How does a small protein hold on to a surface that is charged, aromatic and greasy all at once? The site considered here, on a ryanodine receptor Ryr domain-containing protein from Herbidospora, mixes arginines and carboxylates with tryptophans, histidines and leucines. A binder has to cover the nonpolar patches while finding partners for the polar groups it shields from water.

Target sequence: MPDLLSETTVDDLARAVHAHYLRARRAAGDEETTNASLVTWDRLPRLLRADSRNHARDVPRKLAAIGCRLARRRDAAPAVLTDREVERLARMEHVRWMLVRVAAGWRPGAVHDPRARRHPDLVPWEHLTEDARDKDRSTLRTLPAVLAVADLRIVRS

Starting binder, 73 residues: RLYDENKEILLAIRKNPKYKKIVEKYGFDPLQDPIDILFENLDKMSKKDAKSILDIFGDYLEEIYKKFLKKLK

Backbone model:
Amino acid sequence: MPDLLSETTVDDLARAVHAHYLRARRAAGDEETTNASLVTWDRLPRLLRADSRNHARDVPRKLAAIGCRLARRRDAAPAVLTDREVERLARMEHVRWMLVRVAAGWRPGAVHDPRARRHPDLVPWEHLTEDARDKDRSTLRTLPAVLAVADLRIVRS
Amino acid sequence: RLYDENKEILLAIRKNPKYKKIVEKYGFDPLQDPIDILFENLDKMSKKDAKSILDIFGDYLEEIYKKFLKKLK
Repeated sequence: MPDLLSETTVDDLARAVHAHYLRARRAAGDEETTNASLVTWDRLPRLLRADSRNHARDVPRKLAAIGCRLARRRDAAPAVLTDREVERLARMEHVRWMLVRVAAGWRPGAVHDPRARRHPDLVPWEHLTEDARDKDRSTLRTLPAVLAVADLRIVRS
Repeated sequence: RLYDENKEILLAIRKNPKYKKIVEKYGFDPLQDPIDILFENLDKMSKKDAKSILDIFGDYLEEIYKKFLKKLK
């Protein structure tokens, strides 16, 4: 079974996940008035902090699925994720994301509409656009860098 | 995809005319987390205004609305 993260480690990783997001979205030209998540962690609304924490909590399960684990100390060379591994992790993240949204009453819809709880990506992976798949791939491809901010490394088991 | 849905919900809540009017009426920070505004200021708002904010949460955040009601009992 994959190890569960301590709440301290979850918080450290969630902060790192958010810090990486913040840098990437600022570099892309987003601004706070049009992106409610474009604030420091201490100002991040509860709903969004929960999103980052939930992403962090799932990391051990994902790594176990590709034969890897987290480590705080160097004991071997860190693993470099292959494209095949990134693809598997991205598919897992898409399923996780869908299950959370469906449990919250979201349904498929052609346009992202928070009031109606409709989202175009609430479809199986095979029905996503390549742009939508790339969002999950990019997230998981950057996972080693995000973990390093929290002094964590991916190692092969 | 991080935050994609919930950041748009928060913007929609902040732009809601009833929400904006209450925030202005009491001088709350319009960029503060709307959940914190409700919880931290229950004793300062009229029951009508607090219910208006809670009802807006029900329009956008049904899961949190239901959990909030359970925790308030």

Nothing here has been measured: the structures are computed, and the binding outcomes are estimates drawn from those predicted interfaces. Each mutant is made from, and compared with, the best design so far, called the incumbent.

## Aspartate 36 to tyrosine

What does D36Y do to the starting binder? It is predicted to impair binding severely. Asp36, in the binder's third helix, forms a salt bridge with the target's Arg46. Tyrosine removes the negative charge and adds a bulky ring, and either could upset that pairing. The mutant cannot be placed reliably on the target, so its contacts are unknown. Asp36 stays.

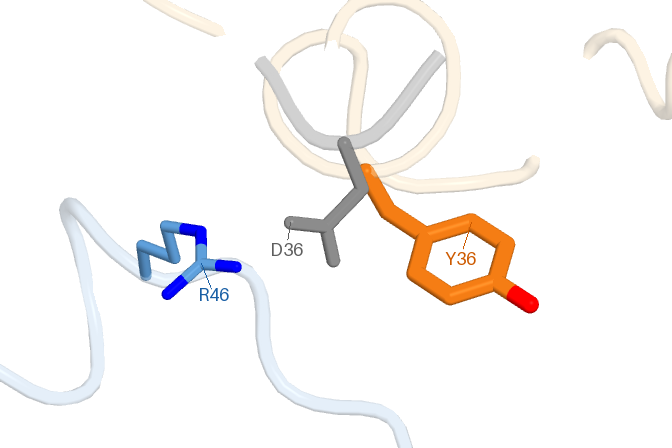
D36Y laid onto the earlier design's pose near Arg46, with the old side chain in gray, the new one in orange and the target in blue. These views use one predicted model apiece and draw its polar contacts as dashes; only those that persist from model to model count as bonds in the text.

## Glutamate 5 to methionine

How does E5M fare? This mutant is expected to be a much weaker binder. Glu5, in the binder's N-terminal loop, forms a salt bridge with the target's Arg101, hydrogen-bonds to Trp97, and lies against Trp106 and His119. Methionine could suit the rings but is a poor partner for arginine, so the loss of a polar group is a plausible cause. No dependable bound arrangement emerges, and the swap is dropped.

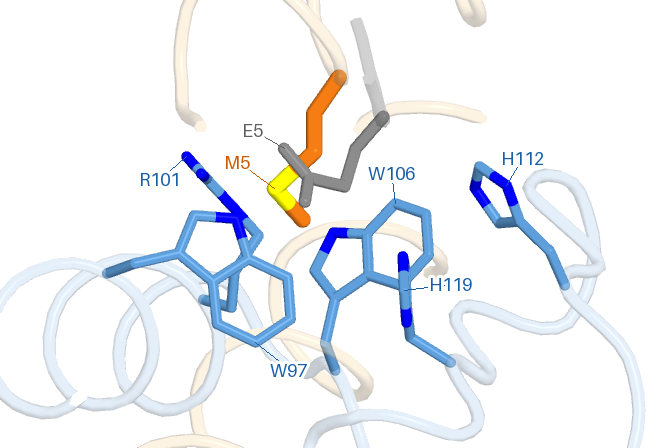
E5M laid onto the earlier design's pose, among the target's Trp97, Arg101, Trp106, His112 and His119.

## Glutamate 62 to proline

What follows from E62P? The modelled interface improves. Glu62, in the binder's fifth helix, only grazes the target's Arg117, whereas proline rests against it. Arginine offers a hydrocarbon stretch and a flat face as well as a charge, which may suit the compact ring. Proline could also steady the backbone near the start of this helix. The mutant becomes the incumbent.

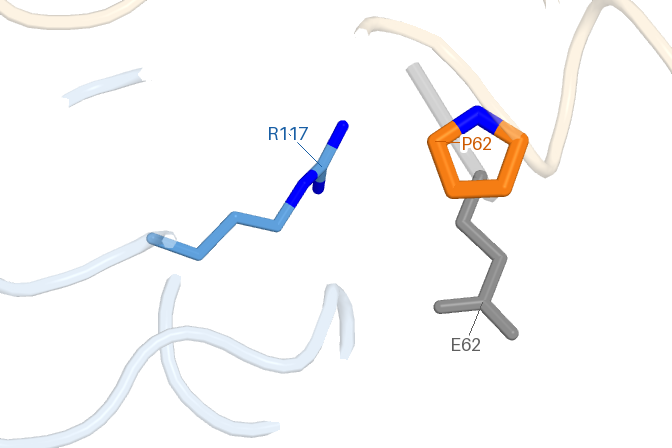
E62P beside the target's Arg117.

## Glutamine 32 to glutamate

Does Q32E change anything? Predicted binding stays about the same. Neither side chain keeps up a contact with the target from this binder loop, so the added charge presumably has no partner. Elsewhere, the binder's Ile9 loses touch with the target's Trp106 at no evident cost. The incumbent keeps Gln32.

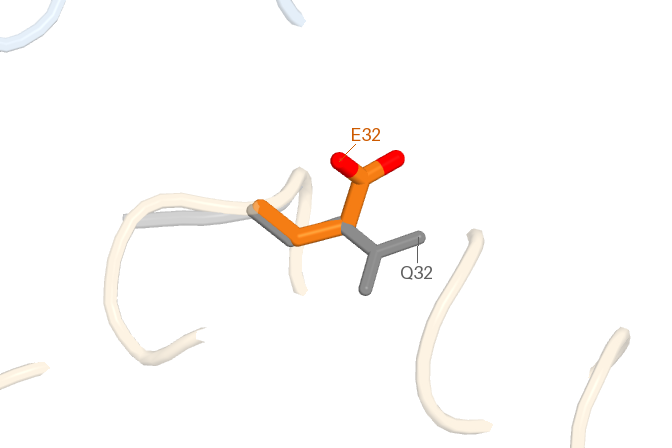
Q32E, with no target residue near enough to be drawn.

## Tyrosine 3 to phenylalanine

What is the effect of Y3F? The modelled interface deteriorates sharply. The binder's Tyr3 hydrogen-bonds to the target's His18 and Ser52, in a pocket also lined by Tyr21, Ser37, Leu44, Leu48 and Asp51. Phenylalanine lacks only the hydroxyl, yet of these contacts it retains just Tyr21. The binder's neighbouring Leu2 and Glu5 also lose contacts. The hydroxyl appears to seat the whole ring, and Tyr3 is retained.

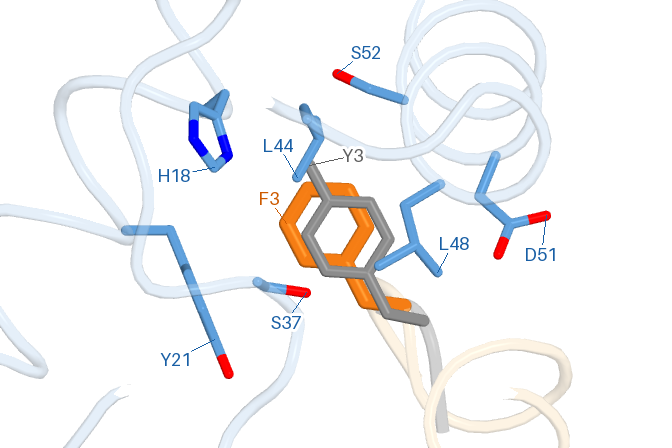
Y3F among the target's His18, Tyr21, Ser37, Leu44, Leu48, Asp51 and Ser52.

## Aspartate 33 to threonine

Where does D33T lead? It is expected to reduce affinity greatly. From a binder loop, Asp33 touches the target's Pro45 and engages Arg46 through both a salt bridge and a hydrogen bond to its backbone. Threonine keeps only the Pro45 contact. The binder's first helix also rearranges its contacts, with Leu10 leaving the target's Ala36 and Pro45. A short, neutral hydroxyl seems unable to stand in for the carboxylate, so Asp33 remains.

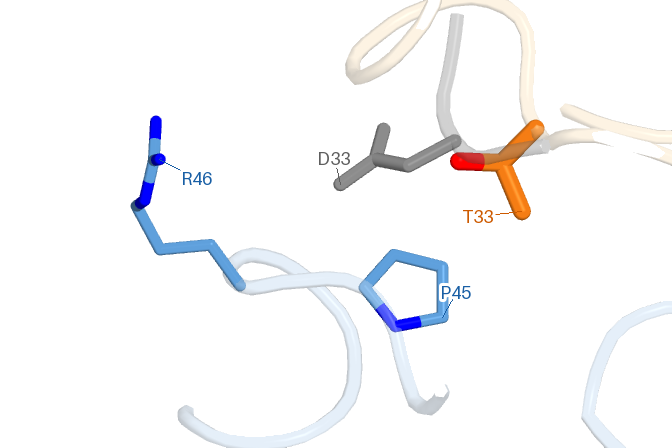
D33T next to the target's Pro45 and Arg46.

## Isoleucine 64 to valine

What comes of I64V? This swap is predicted to improve binding. Ile64, in the binder's fifth helix, only brushes the target's Leu47, and the smaller valine makes no lasting target contact. The binder's Ile35 now meets Leu47, while its Ile9 and Pro62 lose their contacts with the target's Trp106 and Arg117. Trimming a carbon may let the helices settle differently, but these mixed changes do not clearly explain the gain. Val64 joins Pro62 in the incumbent.

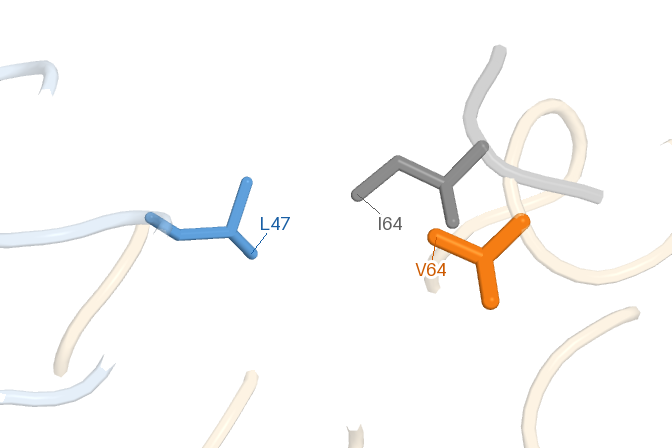
I64V near the target's Leu47.

## Glutamate 8 to lysine

How does the interface respond to E8K? Expected affinity is essentially unchanged. At this position in the binder's first helix, glutamate and lysine both lie against the target's His112. Since the charge can be reversed without penalty, the contact probably relies on the hydrocarbon portion they share. The incumbent keeps Glu8.

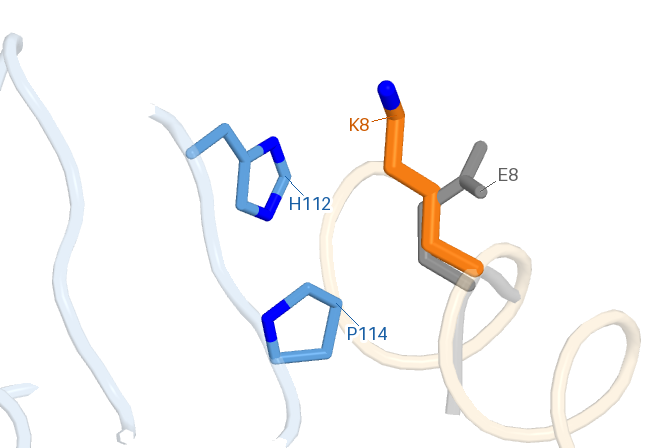
E8K by the target's His112 and Pro114.

## Positions 6, 33, 36 and 61

What happens with N6D+D33V+D36P+L61D? Binding is predicted to be heavily impaired. In the incumbent, Asn6 hydrogen-bonds to the target's Asp51, Asp33 and Asp36 engage the target's Arg46, and both Asn6 and Leu61 touch the target's Leu47.

The mutant has no trustworthy docked structure, but every swap is chemically suspect. Aspartate at 6 would face another carboxylate, Arg46 loses its acidic partners, proline may distort the third helix, and aspartate at 61 brings charge to a greasy contact. The blame cannot be divided, and none is carried forward.

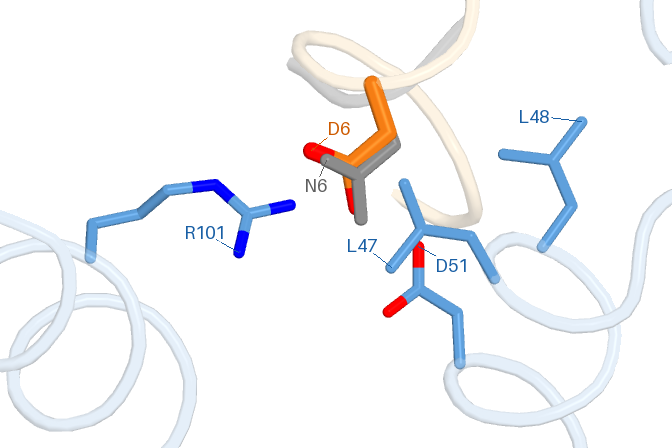
N6D, one of this mutant's swaps, with the target's Leu47, Leu48, Asp51 and Arg101.

## Lysine 7 to serine

What difference does K7S make? The modelled interface is about as good as before. Lys7, in the binder's first helix, hydrogen-bonds to the target's Tyr21 and lies along Leu48. Serine gives these up and bonds to the backbone of the target's Ala36 instead. Together with scattered gains and losses elsewhere, this looks like an even trade. The incumbent is unchanged.

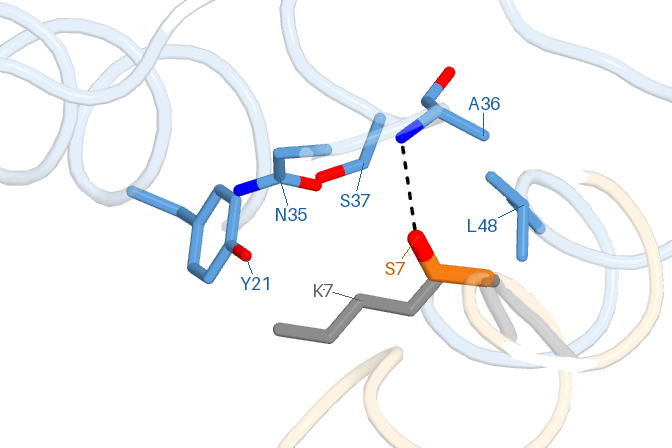
K7S with the target's Tyr21, Asn35, Ala36, Ser37 and Leu48.

## Glutamate 63 to lysine

How does E63K compare? The mutant is expected to be a weaker binder. Glu63, in the binder's fifth helix, forms a salt bridge with the target's Arg117, while lysine carries the same charge as arginine and finds no stable partner. The binder's Ile35 also leaves the target's Leu47. A new salt bridge from the binder's Asp29 to the target's Arg43 apparently fails to compensate. Glu63 stays.

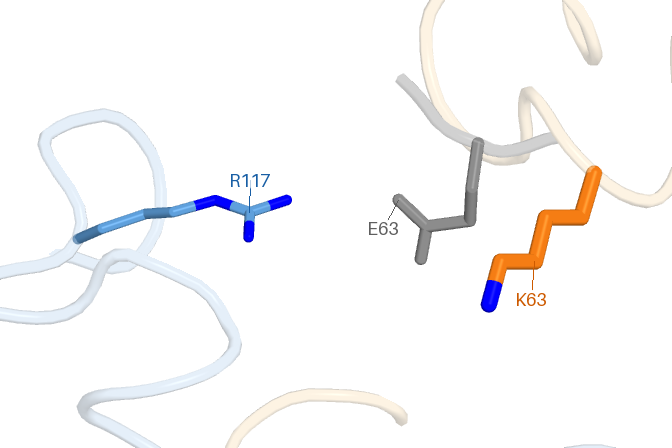
E63K near the target's Arg117.

## Leucine 61 to phenylalanine

What does L61F bring? It is expected to reduce affinity by a wide margin. Both leucine and phenylalanine reach from this binder loop to the target's Leu47, so the contacts alone do not explain the drop. One possibility is that the larger, rigid ring fits poorly in a space suited to an aliphatic side chain. The swap is discarded.

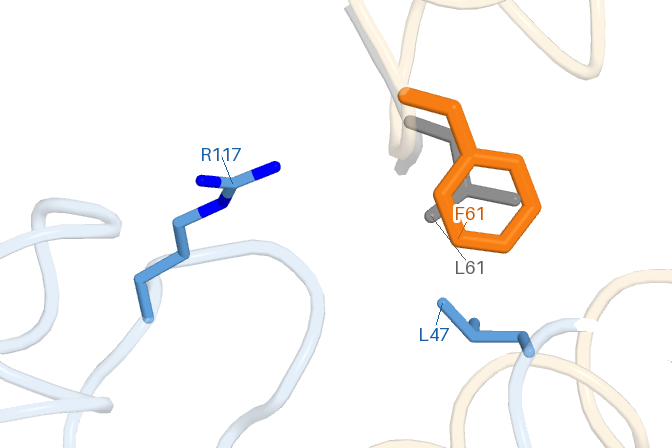
L61F with the target's Leu47 and Arg117.

## Aspartate 4 to glutamate

Does D4E matter? Predicted binding holds roughly level. The binder's Asp4 makes only glancing contact with the target's His112, whereas the longer glutamate forms a salt bridge with the target's Lys135. However, the binder's Arg1 now sits near that same lysine, and repulsion may offset the attraction. An added salt bridge need not be a net gain, and Asp4 is kept.

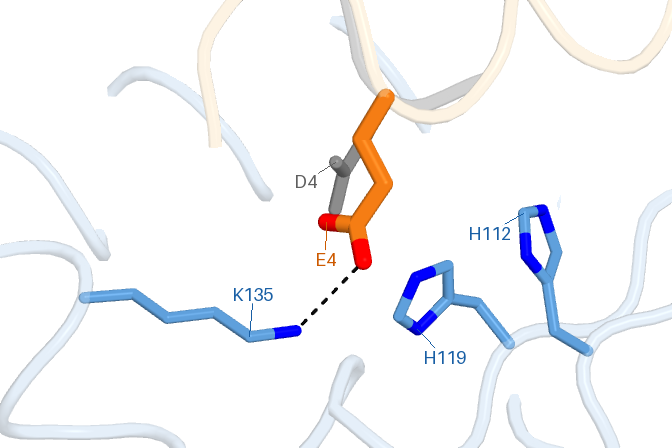
D4E with the target's His112, His119 and Lys135.

## Positions 5, 7, 31 and 61

What is the result of E5S+K7S+L31S+L61I? The combination is expected to enhance affinity. The binder's Ser5 gives up glutamate's salt bridge and its bond to the target's Trp97, but hydrogen-bonds to Arg101 and still touches Trp106. Set beside E5M, this suggests that a hydrogen-bonding group can serve here without a negative charge.

The binder's Ser7 trades the target's Tyr21 and Leu48 for hydrogen bonds to Asn35 and the Ala36 backbone. At binder position 31, contact with the target's Glu32 gives way to a faint one with Arg43, and the binder's Ile61 only skims the target's Leu47 and Arg117. The binder's Arg1 gains a backbone hydrogen bond with the target's Glu93, though it also lies close to the like-charged Lys135.

K7S alone made little difference and the others are untested singly, so no one swap earns the credit. All four enter the incumbent.

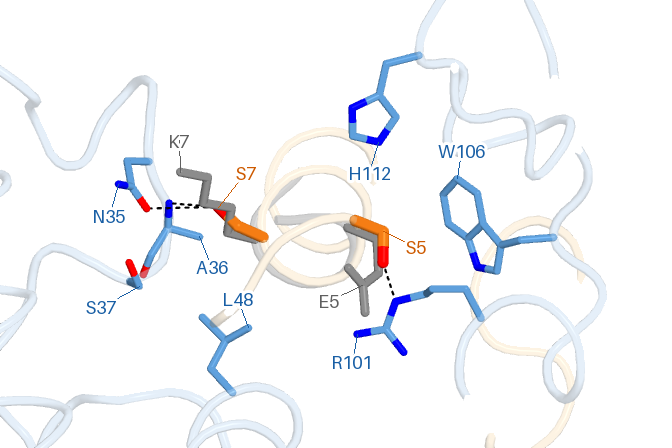
E5S and K7S with the target's Asn35, Ala36, Ser37, Leu48, Arg101, Trp106 and His112.

## Positions 2, 8, 9 and 15

How does L2F+E8N+I9F+K15N turn out? The modelled interface deteriorates badly. The binder's Phe2 keeps leucine's contacts with the target's Val17, Tyr21 and His55, and adds Asp51 and Ser52. The binder's Asn8 hydrogen-bonds to the target's His112, Phe9 stays against the target's Trp106, and both reach its Pro114. Binder position 15 loses a marginal contact with the target's Thr33.

Meanwhile, the binder's Arg1 leaves the target's Glu93 and Lys135 for His94. The new rings may displace the N-terminal segment, but the cause is not isolated. Wider contact does not guarantee a better fit, and the incumbent stands.

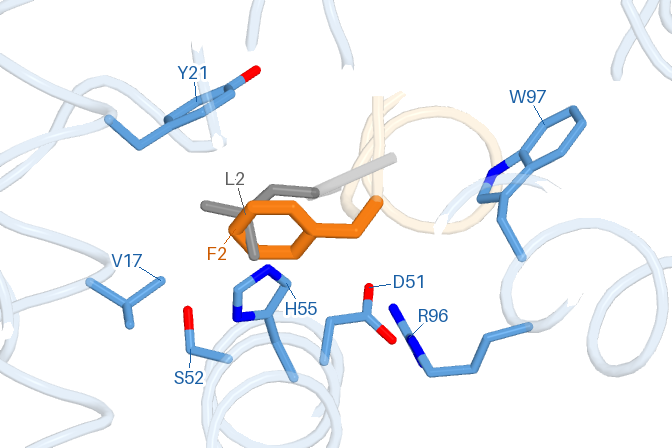
L2F, one of this mutant's swaps, with the target's Val17, Tyr21, Asp51, Ser52, His55, Arg96 and Trp97.

## Leucine 11 to phenylalanine

What does L11F do? It is predicted to impair binding. Leu11, in the binder's first helix, rests on the target's Thr34 and Ala36. Phenylalanine shifts toward Thr33 and Thr34, and both it and the binder's Leu10 lose Ala36. The ring may be holding the helix away from this target loop. Leu11 stays.

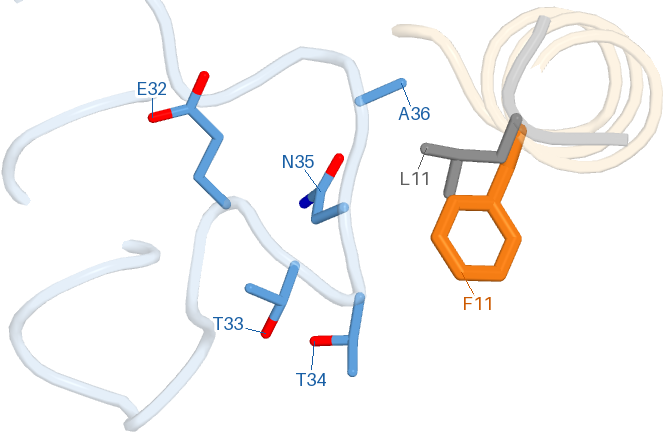
L11F along the target's Glu32, Thr33, Thr34, Asn35 and Ala36.

## The resulting design

The best design overall carries E5S+K7S+L31S+L61I+E62P+I64V. It is expected to be a much stronger binder than the starting design, and its interface is predicted with confidence.

Final sequence: RLYDSNSEILLAIRKNPKYKKIVEKYGFDPSQDPIDILFENLDKMSKKDAKSILDIFGDYIPEVYKKFLKKLK

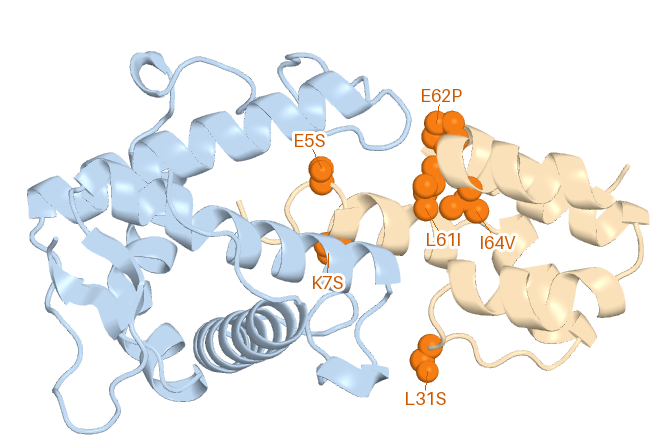
The whole final complex, with the target in pale blue, the binder in pale orange and the side chains that differ from the start as orange spheres.

## What this target wants

The predictions favor a binder anchored by its N-terminal loop and first helix. Position 3 calls for tyrosine, with its hydroxyl toward the target's His18. Position 5 appears to need a hydrogen-bonding partner for the target's Arg101, and serine serves in the best design. Though never swapped on their own, the binder's Arg1 pairs with the target's Asp121 and Asp136, and its Asn6 bonds to the target's Asp51.

Farther along the binder, the predictions favor aspartates at 33 and 36 for the target's Arg46, and proline at 62 and glutamate at 63 near the target's Arg117. Modest aliphatic side chains suit the binder's greasy positions: leucine at 11, leucine or isoleucine at 61, and valine at 64. Positions 4, 7, 8 and 32 tolerate the polar alternatives tried singly.

The changes to avoid are removing the hydroxyl of the binder's Tyr3, putting methionine at 5, stripping the acids that face the target's Arg46, placing a positive charge at 63, and enlarging 11 or 61 to phenylalanine.